# Substitutions in a minibinder against a cyanobacterial CIA30 domain protein

The target was a cyanobacterial protein containing an NADH:ubiquinone oxidoreductase intermediate-associated protein 30 (CIA30) domain: MTTPPPQPAPQIRVIASGAAFNAWSSLNDTIMGGSSRAGCRITDDGLLLEGDVVSEGGGFVSCRSPVFKPPLDLTAYRGLRLSLDGQGRSFKFAVACRDGVLGLTELIPGGLRWVSTVPTQPNGLTVVEIPFAQLKPVVRASPIKLPLRFDSSCITRLQLLHSRFGDDGEANPGYRSGSIQLLIRSIEAF

The starting binder had 63 residues in three helices: MSEAEKEVEKFKESIKDAVDYFSEKEKKSRFKYAVKRLEEISKKNPSFDLKKEIKKVKKIIFN

Predicted complex (target, then binder):
Amino acid sequence: MTTPPPQPAPQIRVIASGAAFNAWSSLNDTIMGGSSRAGCRITDDGLLLEGDVVSEGGGFVSCRSPVFKPPLDLTAYRGLRLSLDGQGRSFKFAVACRDGVLGLTELIPGGLRWVSTVPTQPNGLTVVEIPFAQLKPVVRASPIKLPLRFDSSCITRLQLLHSRFGDDGEANPGYRSGSIQLLIRSIEAF
Amino acid sequence: MSEAEKEVEKFKESIKDAVDYFSEKEKKSRFKYAVKRLEEISKKNPSFDLKKEIKKVKKIIFN
């Protein structure tokens, strides 16, 4: 008895594009008492996060996918390609996944997120490829001693965010308060 | 799962998506805000274990 050879991976998989950002929603610093107001709306050209970033009390706006049920399995791919117009702001792309090793990362109280910084051009689209291998784990000051590896087989949520803070509480040099527009044209696996 | 349990789980998951983007100095006021939200849910649901959920949120914010 022989096993069949592995199927070749599709070259590109569209995760969300154009008007097909179903159930994406905003999450702003108001969840923890801030005053920023940004909302998501679907347009023919993609998902538009639009509103105002207010530094006092937060300085954080974002949009998120729904929780994927079932989780996305992107093991056939190397990463995610984003096409977005962020008008010169620097964003973070955050990925939530379930750890495939006994589910131990679900015991982390602050949760585990895998992030990459996304600078954007001042005018027009930015296209960025984010290999899964380049995502960096972010855990709330938790002393996690387990070996951590990004598991692309169980992706549960995607998020794009703009925050006054970058890494480890340091300022985000690409932060800009006030009126914001982020157009996400597409998210594709490559 | 009750509506109150769903609301609290959604709230805790949303905090996890936001907490890394507040300063350490701001987290105390953010925790106080989160406690007020849990107290509101507790008033609507007599069986809600407020003390247990406050401990969980504290770990999310300060751990």

On the target, the site included a short helix carrying Ile31 and Met32, nonpolar Leu27, Phe60 and Leu161, and basic Arg64, Lys92, Arg113, Arg140, Arg157 and Arg164. Every structure and binding verdict here came from computation, not experiment. Each mutant was built from the best design so far and compared with it.

Mutant 1. Tyr21Lys replaced a residue in the loop after the binder's first helix that lay against target Phe60, Leu161 and Ser163. The mutant ranked far lower, and no reliable bound structure emerged. Lysine probably suited this spot poorly because it brought positive charge toward an already basic surface.

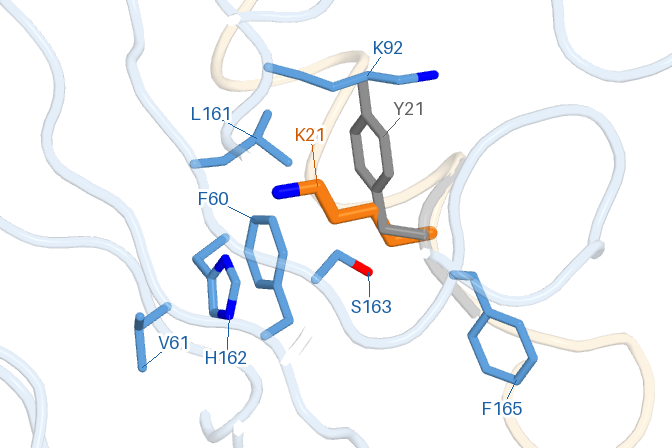
Tyr21Lys is overlaid on the earlier pose near target Phe60, Lys92 and Leu161, with the old side chain gray, the new one orange and target residues blue. In every panel, a dashed line is a polar contact in that particular model; a bond that most other predictions lack is treated as absent in the text.

Mutant 2. Tyr33Met changed a residue in the binder's second helix that rested on target Ile31, Met32 and Gly33. It was predicted to be severely damaging, and the binder could not be placed with confidence. A flexible chain may have been a poor replacement for a flat ring.

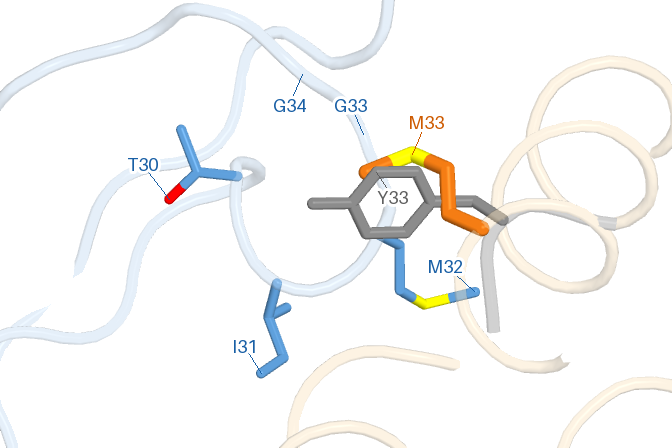
Tyr33Met is overlaid on the earlier pose beside target Ile31, Met32 and Gly33.

Mutant 3. Ser14Asp altered a first-helix residue that touched target Ile31 and hydrogen-bonded to Arg64. The modelled interaction got stronger, making this the best design so far. Asp14 kept the Ile31 contact, added target Leu27 and formed a salt bridge with Arg64, and that charge pairing was the likely benefit. Nearby, binder Tyr21 slipped off target Phe60 and Leu161.

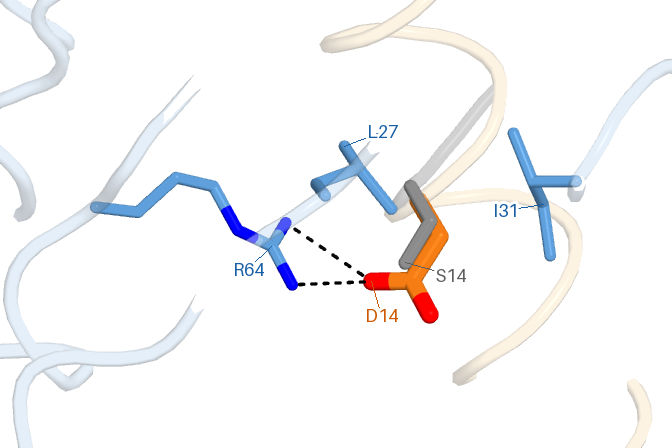
Ser14Asp is shown with target Leu27, Ile31 and Arg64.

Mutant 4. Tyr21Glu replaced the loop tyrosine, which by now lay against target Phe165 and Gly169. The mutant ranked higher and was carried forward. Glu21 settled against target Phe60 and Leu161, formed salt bridges with Lys92 and Arg113, and hydrogen-bonded to Ser163 and, through backbone, to Arg164. Binder Asp20 also gained backbone partners in target Arg140 and Ala141. Given the result with lysine, negative charge seemed to be what this pocket favored.

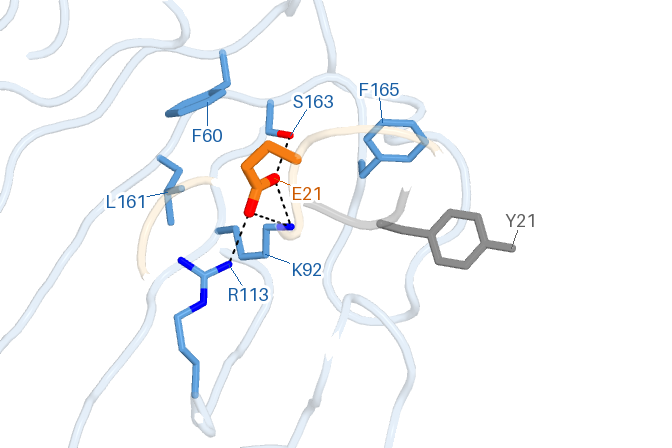
Tyr21Glu is shown near target Phe60, Lys92, Arg113 and Ser163, with the old binder overlaid on the new pose.

Mutant 5. Arg30Trp removed a second-helix arginine that leaned on target Met32 and hydrogen-bonded to the backbone of Met32 and Gly33. The modelled interaction got weaker. Trp30 still touched Met32 but made neither bond, suggesting that bulk could not replace arginine's hydrogen-bond donors.

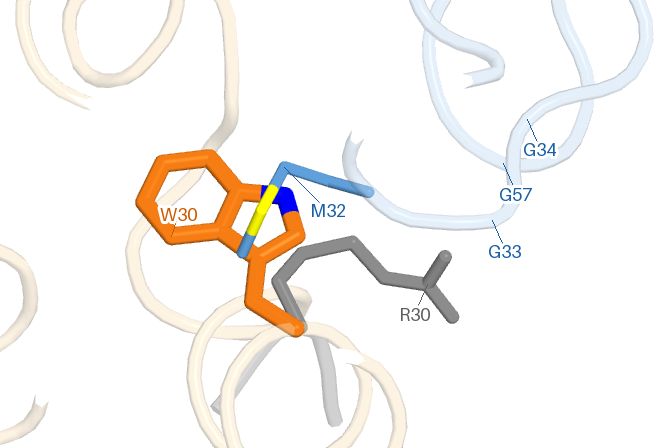
Arg30Trp is shown with target Met32, Gly33 and Gly57.

Mutant 6. Ala18Ile enlarged a first-helix residue that touched target Phe60. It was predicted to be neutral and was not kept. Ile18 reached target Leu27 and Ile31 as well, but binder Phe22 lost target Asp29, and binder Arg30 lost its bond to Gly33. The gains and losses may have cancelled.

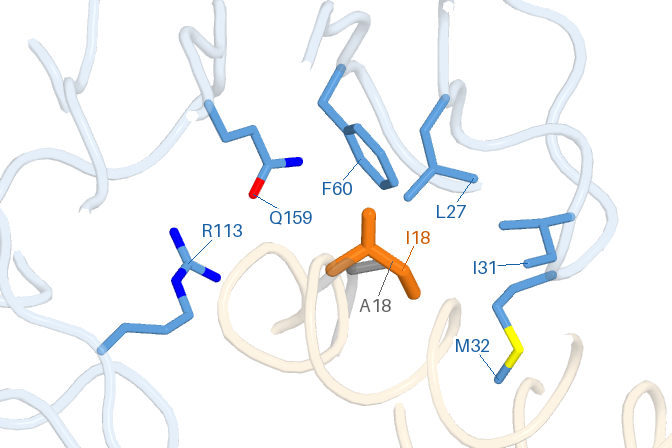
Ala18Ile is shown with target Leu27, Ile31 and Phe60.

Mutant 7. Tyr33Phe took the hydroxyl off the ring lying on target Met32 and Gly33. The substitution was predicted to be tolerated, with no gain, so tyrosine stayed. Phe33 held both contacts and added target Ile31. Set beside the methionine result, this suggested that the ring mattered more than the hydroxyl.

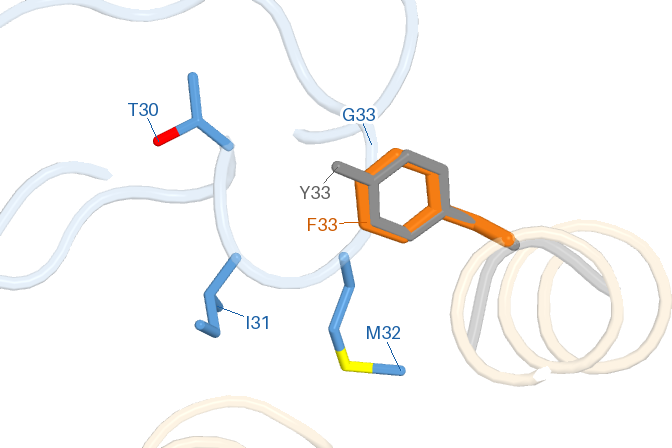
Tyr33Phe is shown with target Ile31, Met32 and Gly33.

Mutant 8. Arg30Tyr exchanged the arginine bonded to the backbone of target Met32 and Gly33 for a phenol. The mutant ranked much worse. Tyr30 touched target Ile31 and Met32 and bonded to the Ile31 backbone instead, while binder Ile15 and Tyr33 both lost Met32. The ring apparently disturbed the fit around that methionine, and its new bond did not compensate.

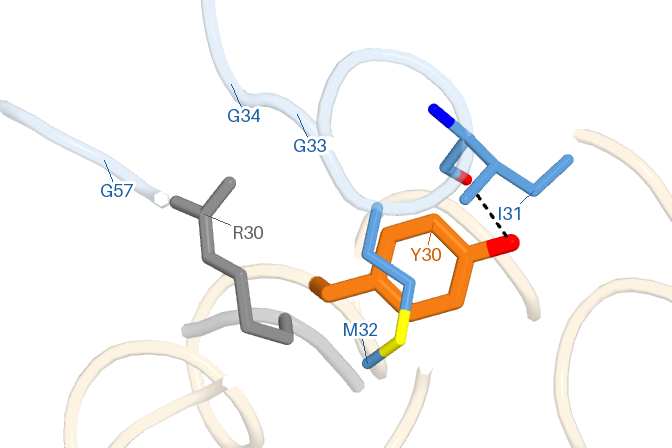
Arg30Tyr is shown with target Ile31, Met32 and Gly33.

Mutant 9. Arg30Glu reversed the charge of the same residue, the donor to the target backbone at Met32 and Gly33. It was predicted to be deleterious. Glu30 retained only the contact with Met32. A carboxylate cannot donate hydrogen bonds to backbone carbonyls, which probably explained why an acid did not help here despite the basic residues elsewhere in the site.

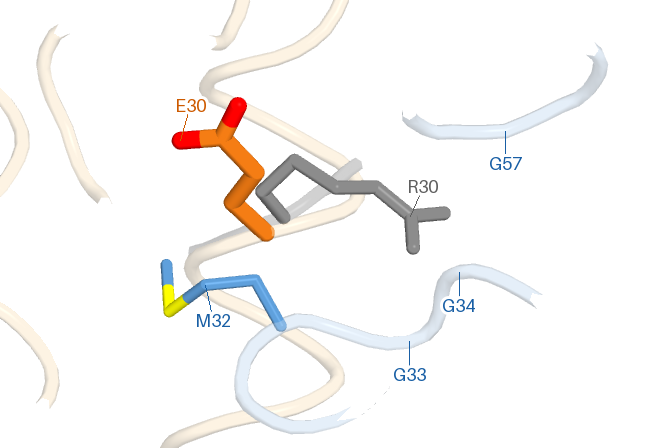
Arg30Glu is shown with target Met32, Gly33 and Gly57.

Mutant 10. Tyr33Arg put a long, charged chain in place of the ring covering target Met32 and Gly33. This mutant ranked lower. Arg33 touched only Gly33, and binder Ile15 also came away from Met32. The likely cost was the loss of aromatic cover over the methionine.

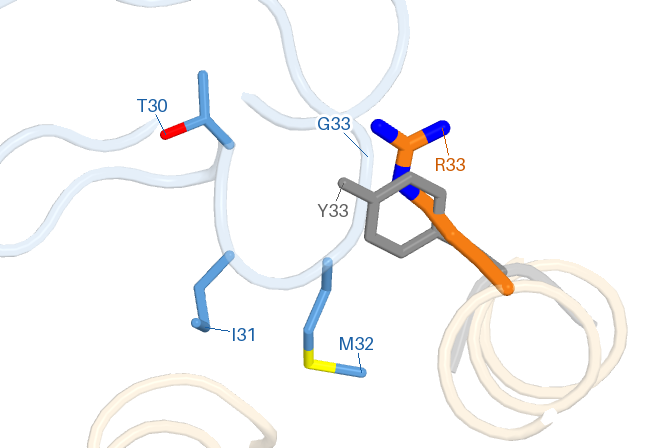
Tyr33Arg is shown with target Ile31, Met32 and Gly33.

Mutant 11. Arg30Phe/Tyr33Leu replaced two residues that both contacted target Met32 and Gly33, the arginine through hydrogen bonds and the tyrosine through packing. The pair was predicted to be highly deleterious, and no dependable pose was found. Losing both the donors and the ring at 33 fitted the earlier pattern, but the effect could not be apportioned between them.

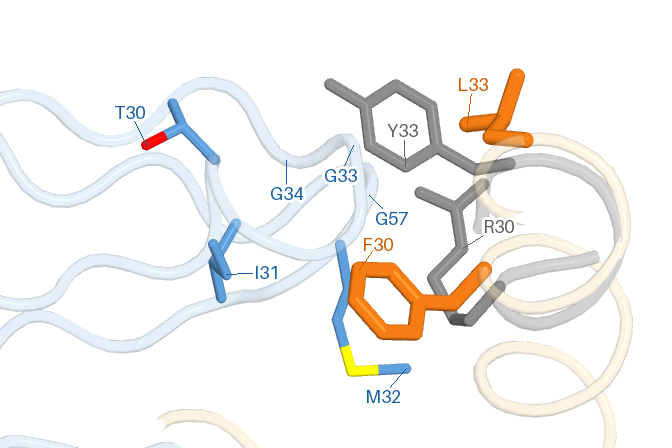
Arg30Phe/Tyr33Leu is overlaid on the earlier pose beside target Ile31, Met32, Gly33 and Gly57.

Mutant 12. Asn63Asp changed the binder's last residue, which had a backbone hydrogen bond with target Arg140. The ranking was essentially unchanged, and asparagine was retained. Asp63 kept that bond and touched target Pro109 but formed no salt bridge, so the added charge seemed to have little to do.

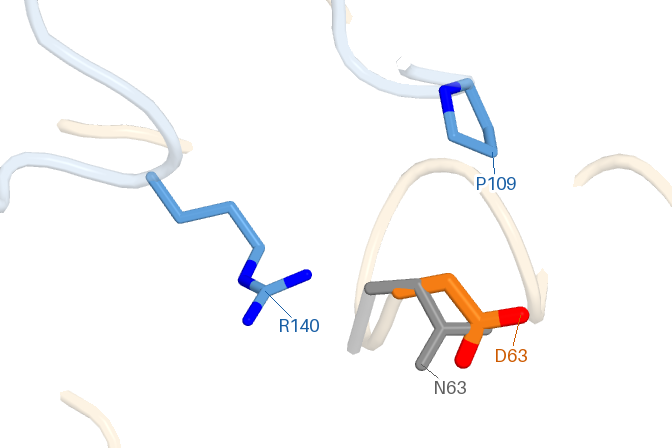
Asn63Asp is shown with target Pro109 and Arg140.

Mutant 13. Asp20Trp replaced a first-helix acid that formed a salt bridge with target Arg113 and bonded to the backbone of Arg140 and Ala141. The modelled interaction got far weaker. Trp20 made extensive contact with target Ala94, Arg113, Val115, Val138 and Leu161, but the salt bridge was gone, as were the backbone bonds from binder Asp17 to target Gln159 and binder Glu21 to target Arg164. The new packing probably came at the expense of a more valuable polar network.

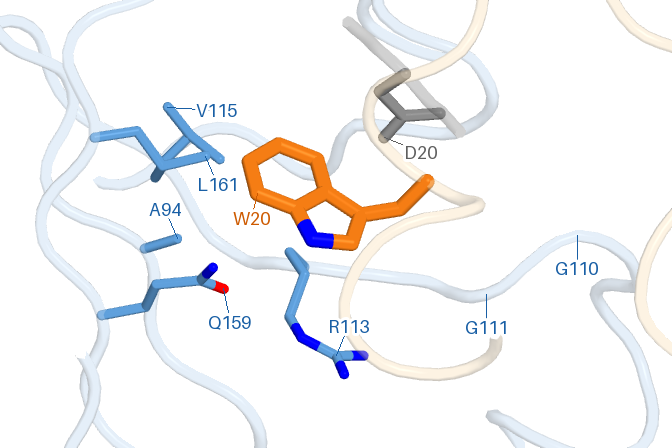
Asp20Trp is shown with target Ala94, Arg113, Val115 and Leu161.

Mutant 14. Asp17Tyr removed another first-helix acid, which paired with target Arg64 and had backbone hydrogen bonds with Arg113 and Gln159. It was predicted to be neutral and was not adopted. Tyr17 preserved the backbone bonds, lay against target Arg157 and Gln159, and hydrogen-bonded to Arg157. These contacts may have offset the lost salt bridge.

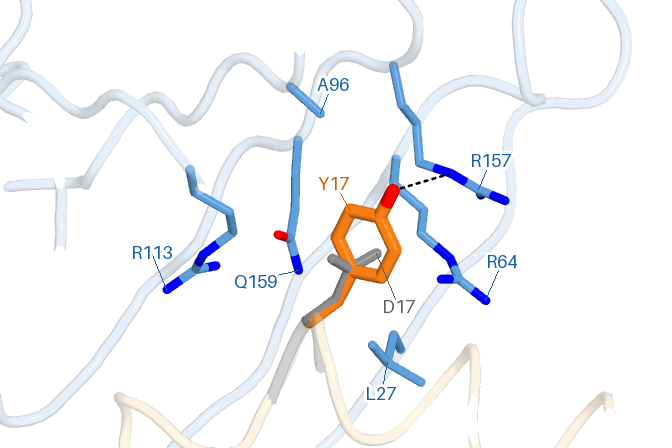
Asp17Tyr is shown with target Arg64, Arg113, Arg157 and Gln159.

Mutant 15. Glu21Val/Glu26Gln neutralized two binder acids, the loop residue paired with target Lys92 and Arg113 and a second-helix residue paired with Arg164. The mutant ranked far worse. Val21 sat outside the pocket, against target Ala141 and Gly169, and Gln26 only grazed Arg164. Loss of the salt bridges was the likely cause, although neither substitution was tested alone.

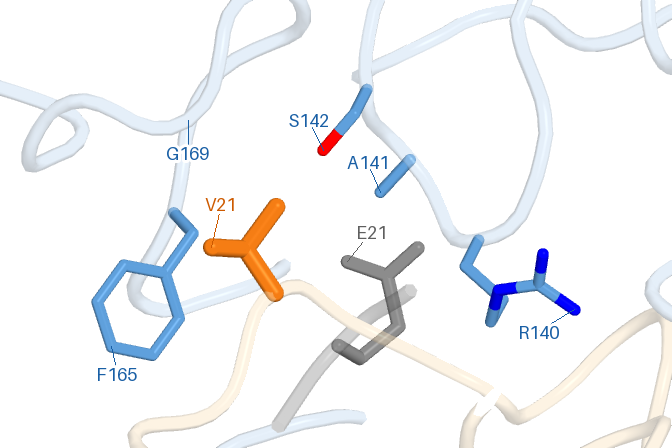
Glu21Val is shown near target Arg140, Ala141 and Gly169, with the old binder overlaid on the new pose.

Mutant 16. Glu21Asp/Glu26Gly shortened the acid that reached target Lys92 and Arg113 and removed the one that met Arg164. Together they were predicted to be damaging. Asp21 turned to target Arg164 and Phe165, while Gly26 made no lasting contact. Aspartate may have been too short for the pocket, or drawn to the vacated arginine, and glycine may have loosened the helix; the effects could not be separated.

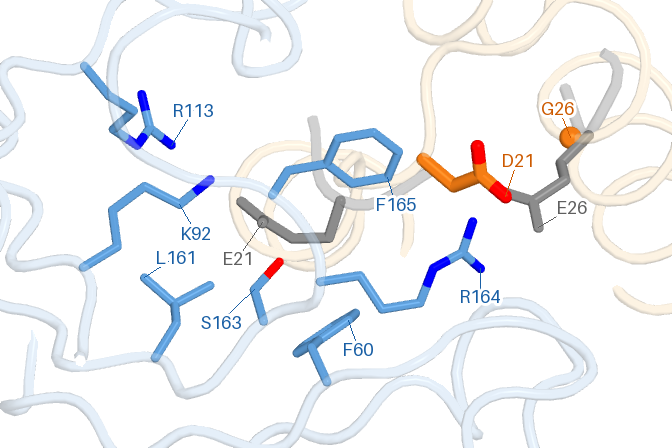
Glu21Asp/Glu26Gly is shown with target Lys92, Arg113, Arg164 and Phe165.

Mutant 17. Phe11Tyr/Ala34Val added a hydroxyl to a first-helix ring resting on target Ile31 and enlarged a second-helix residue that had no consistent target contact. The pair was predicted to be advantageous and became the best design so far. Tyr11 kept its packing and hydrogen-bonded to the Ile31 backbone, while Val34 reached target Met32. Binder Ile15 lost its contact with Met32, and binder Arg30 its bond to that residue's backbone. Either substitution, or both, could have supplied the gain.

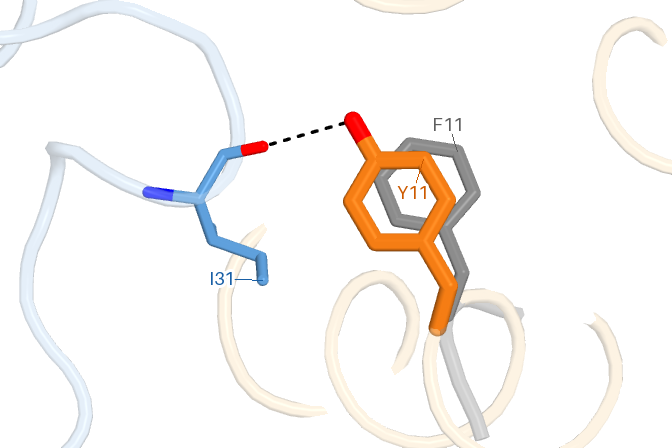
Phe11Tyr is shown with target Ile31.

Mutant 18. Lys16Ala trimmed a first-helix residue that only brushed target Pro109, Gly110 and Arg113. The mutant ranked about level, and lysine stayed. Ala16 rested against Gly110, and the long side chain had apparently contributed little.

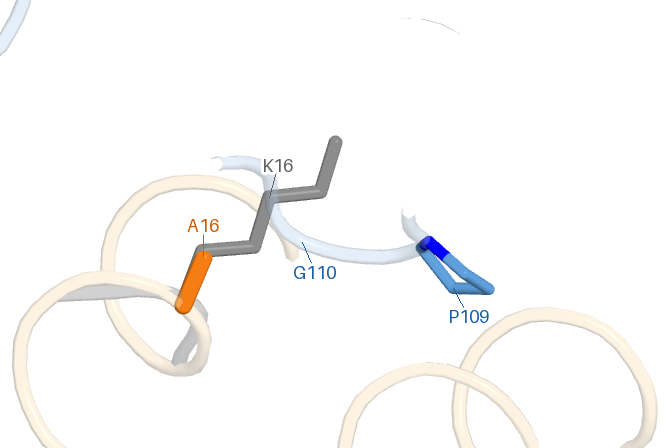
Lys16Ala is shown with target Pro109 and Gly110.

The best design overall was mutant 17, carrying Phe11Tyr/Ser14Asp/Tyr21Glu/Ala34Val. It ranked far higher than the starting binder, and its interface was predicted with confidence. Its sequence was: MSEAEKEVEKYKEDIKDAVDEFSEKEKKSRFKYVVKRLEEISKKNPSFDLKKEIKKVKKIIFN

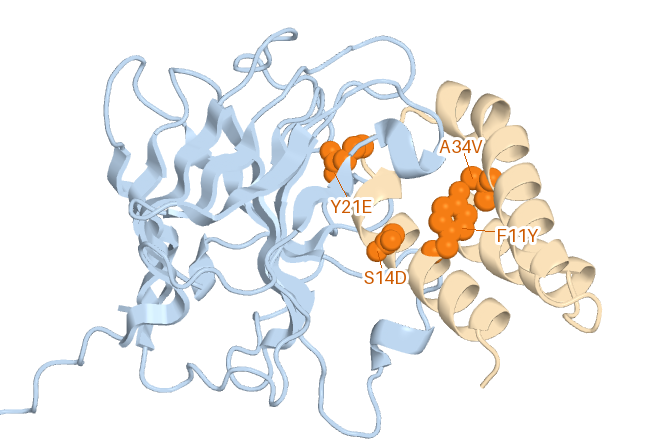
The whole final complex is shown with the target pale blue, the binder pale orange and the side chains that differ from the start as orange spheres.

The predictions favored a binder that met the target's basic residues with well-placed acids. Binder Asp14 paired with target Arg64, Asp20 with Arg113, and Glu21 with Lys92 and Arg113. Binder Glu26 paired with target Arg164, though its value was never isolated.

Around target Ile31, Met32 and Gly33, the predictions favored close packing with hydrogen bonds to the backbone. That meant arginine at binder position 30, an aromatic ring at 33, and Tyr11 together with Val34. Binder positions 16, 17, 18 and 63 each accepted the one alternative tried, without gain.

The changes to avoid, by these predictions, were lysine at binder position 21, tryptophan at 20, an aromatic or acidic residue at 30, methionine or arginine at 33, and replacing both glutamates at 21 and 26. Extra nonpolar contact did not pay when it cost this target's salt bridges and backbone hydrogen bonds.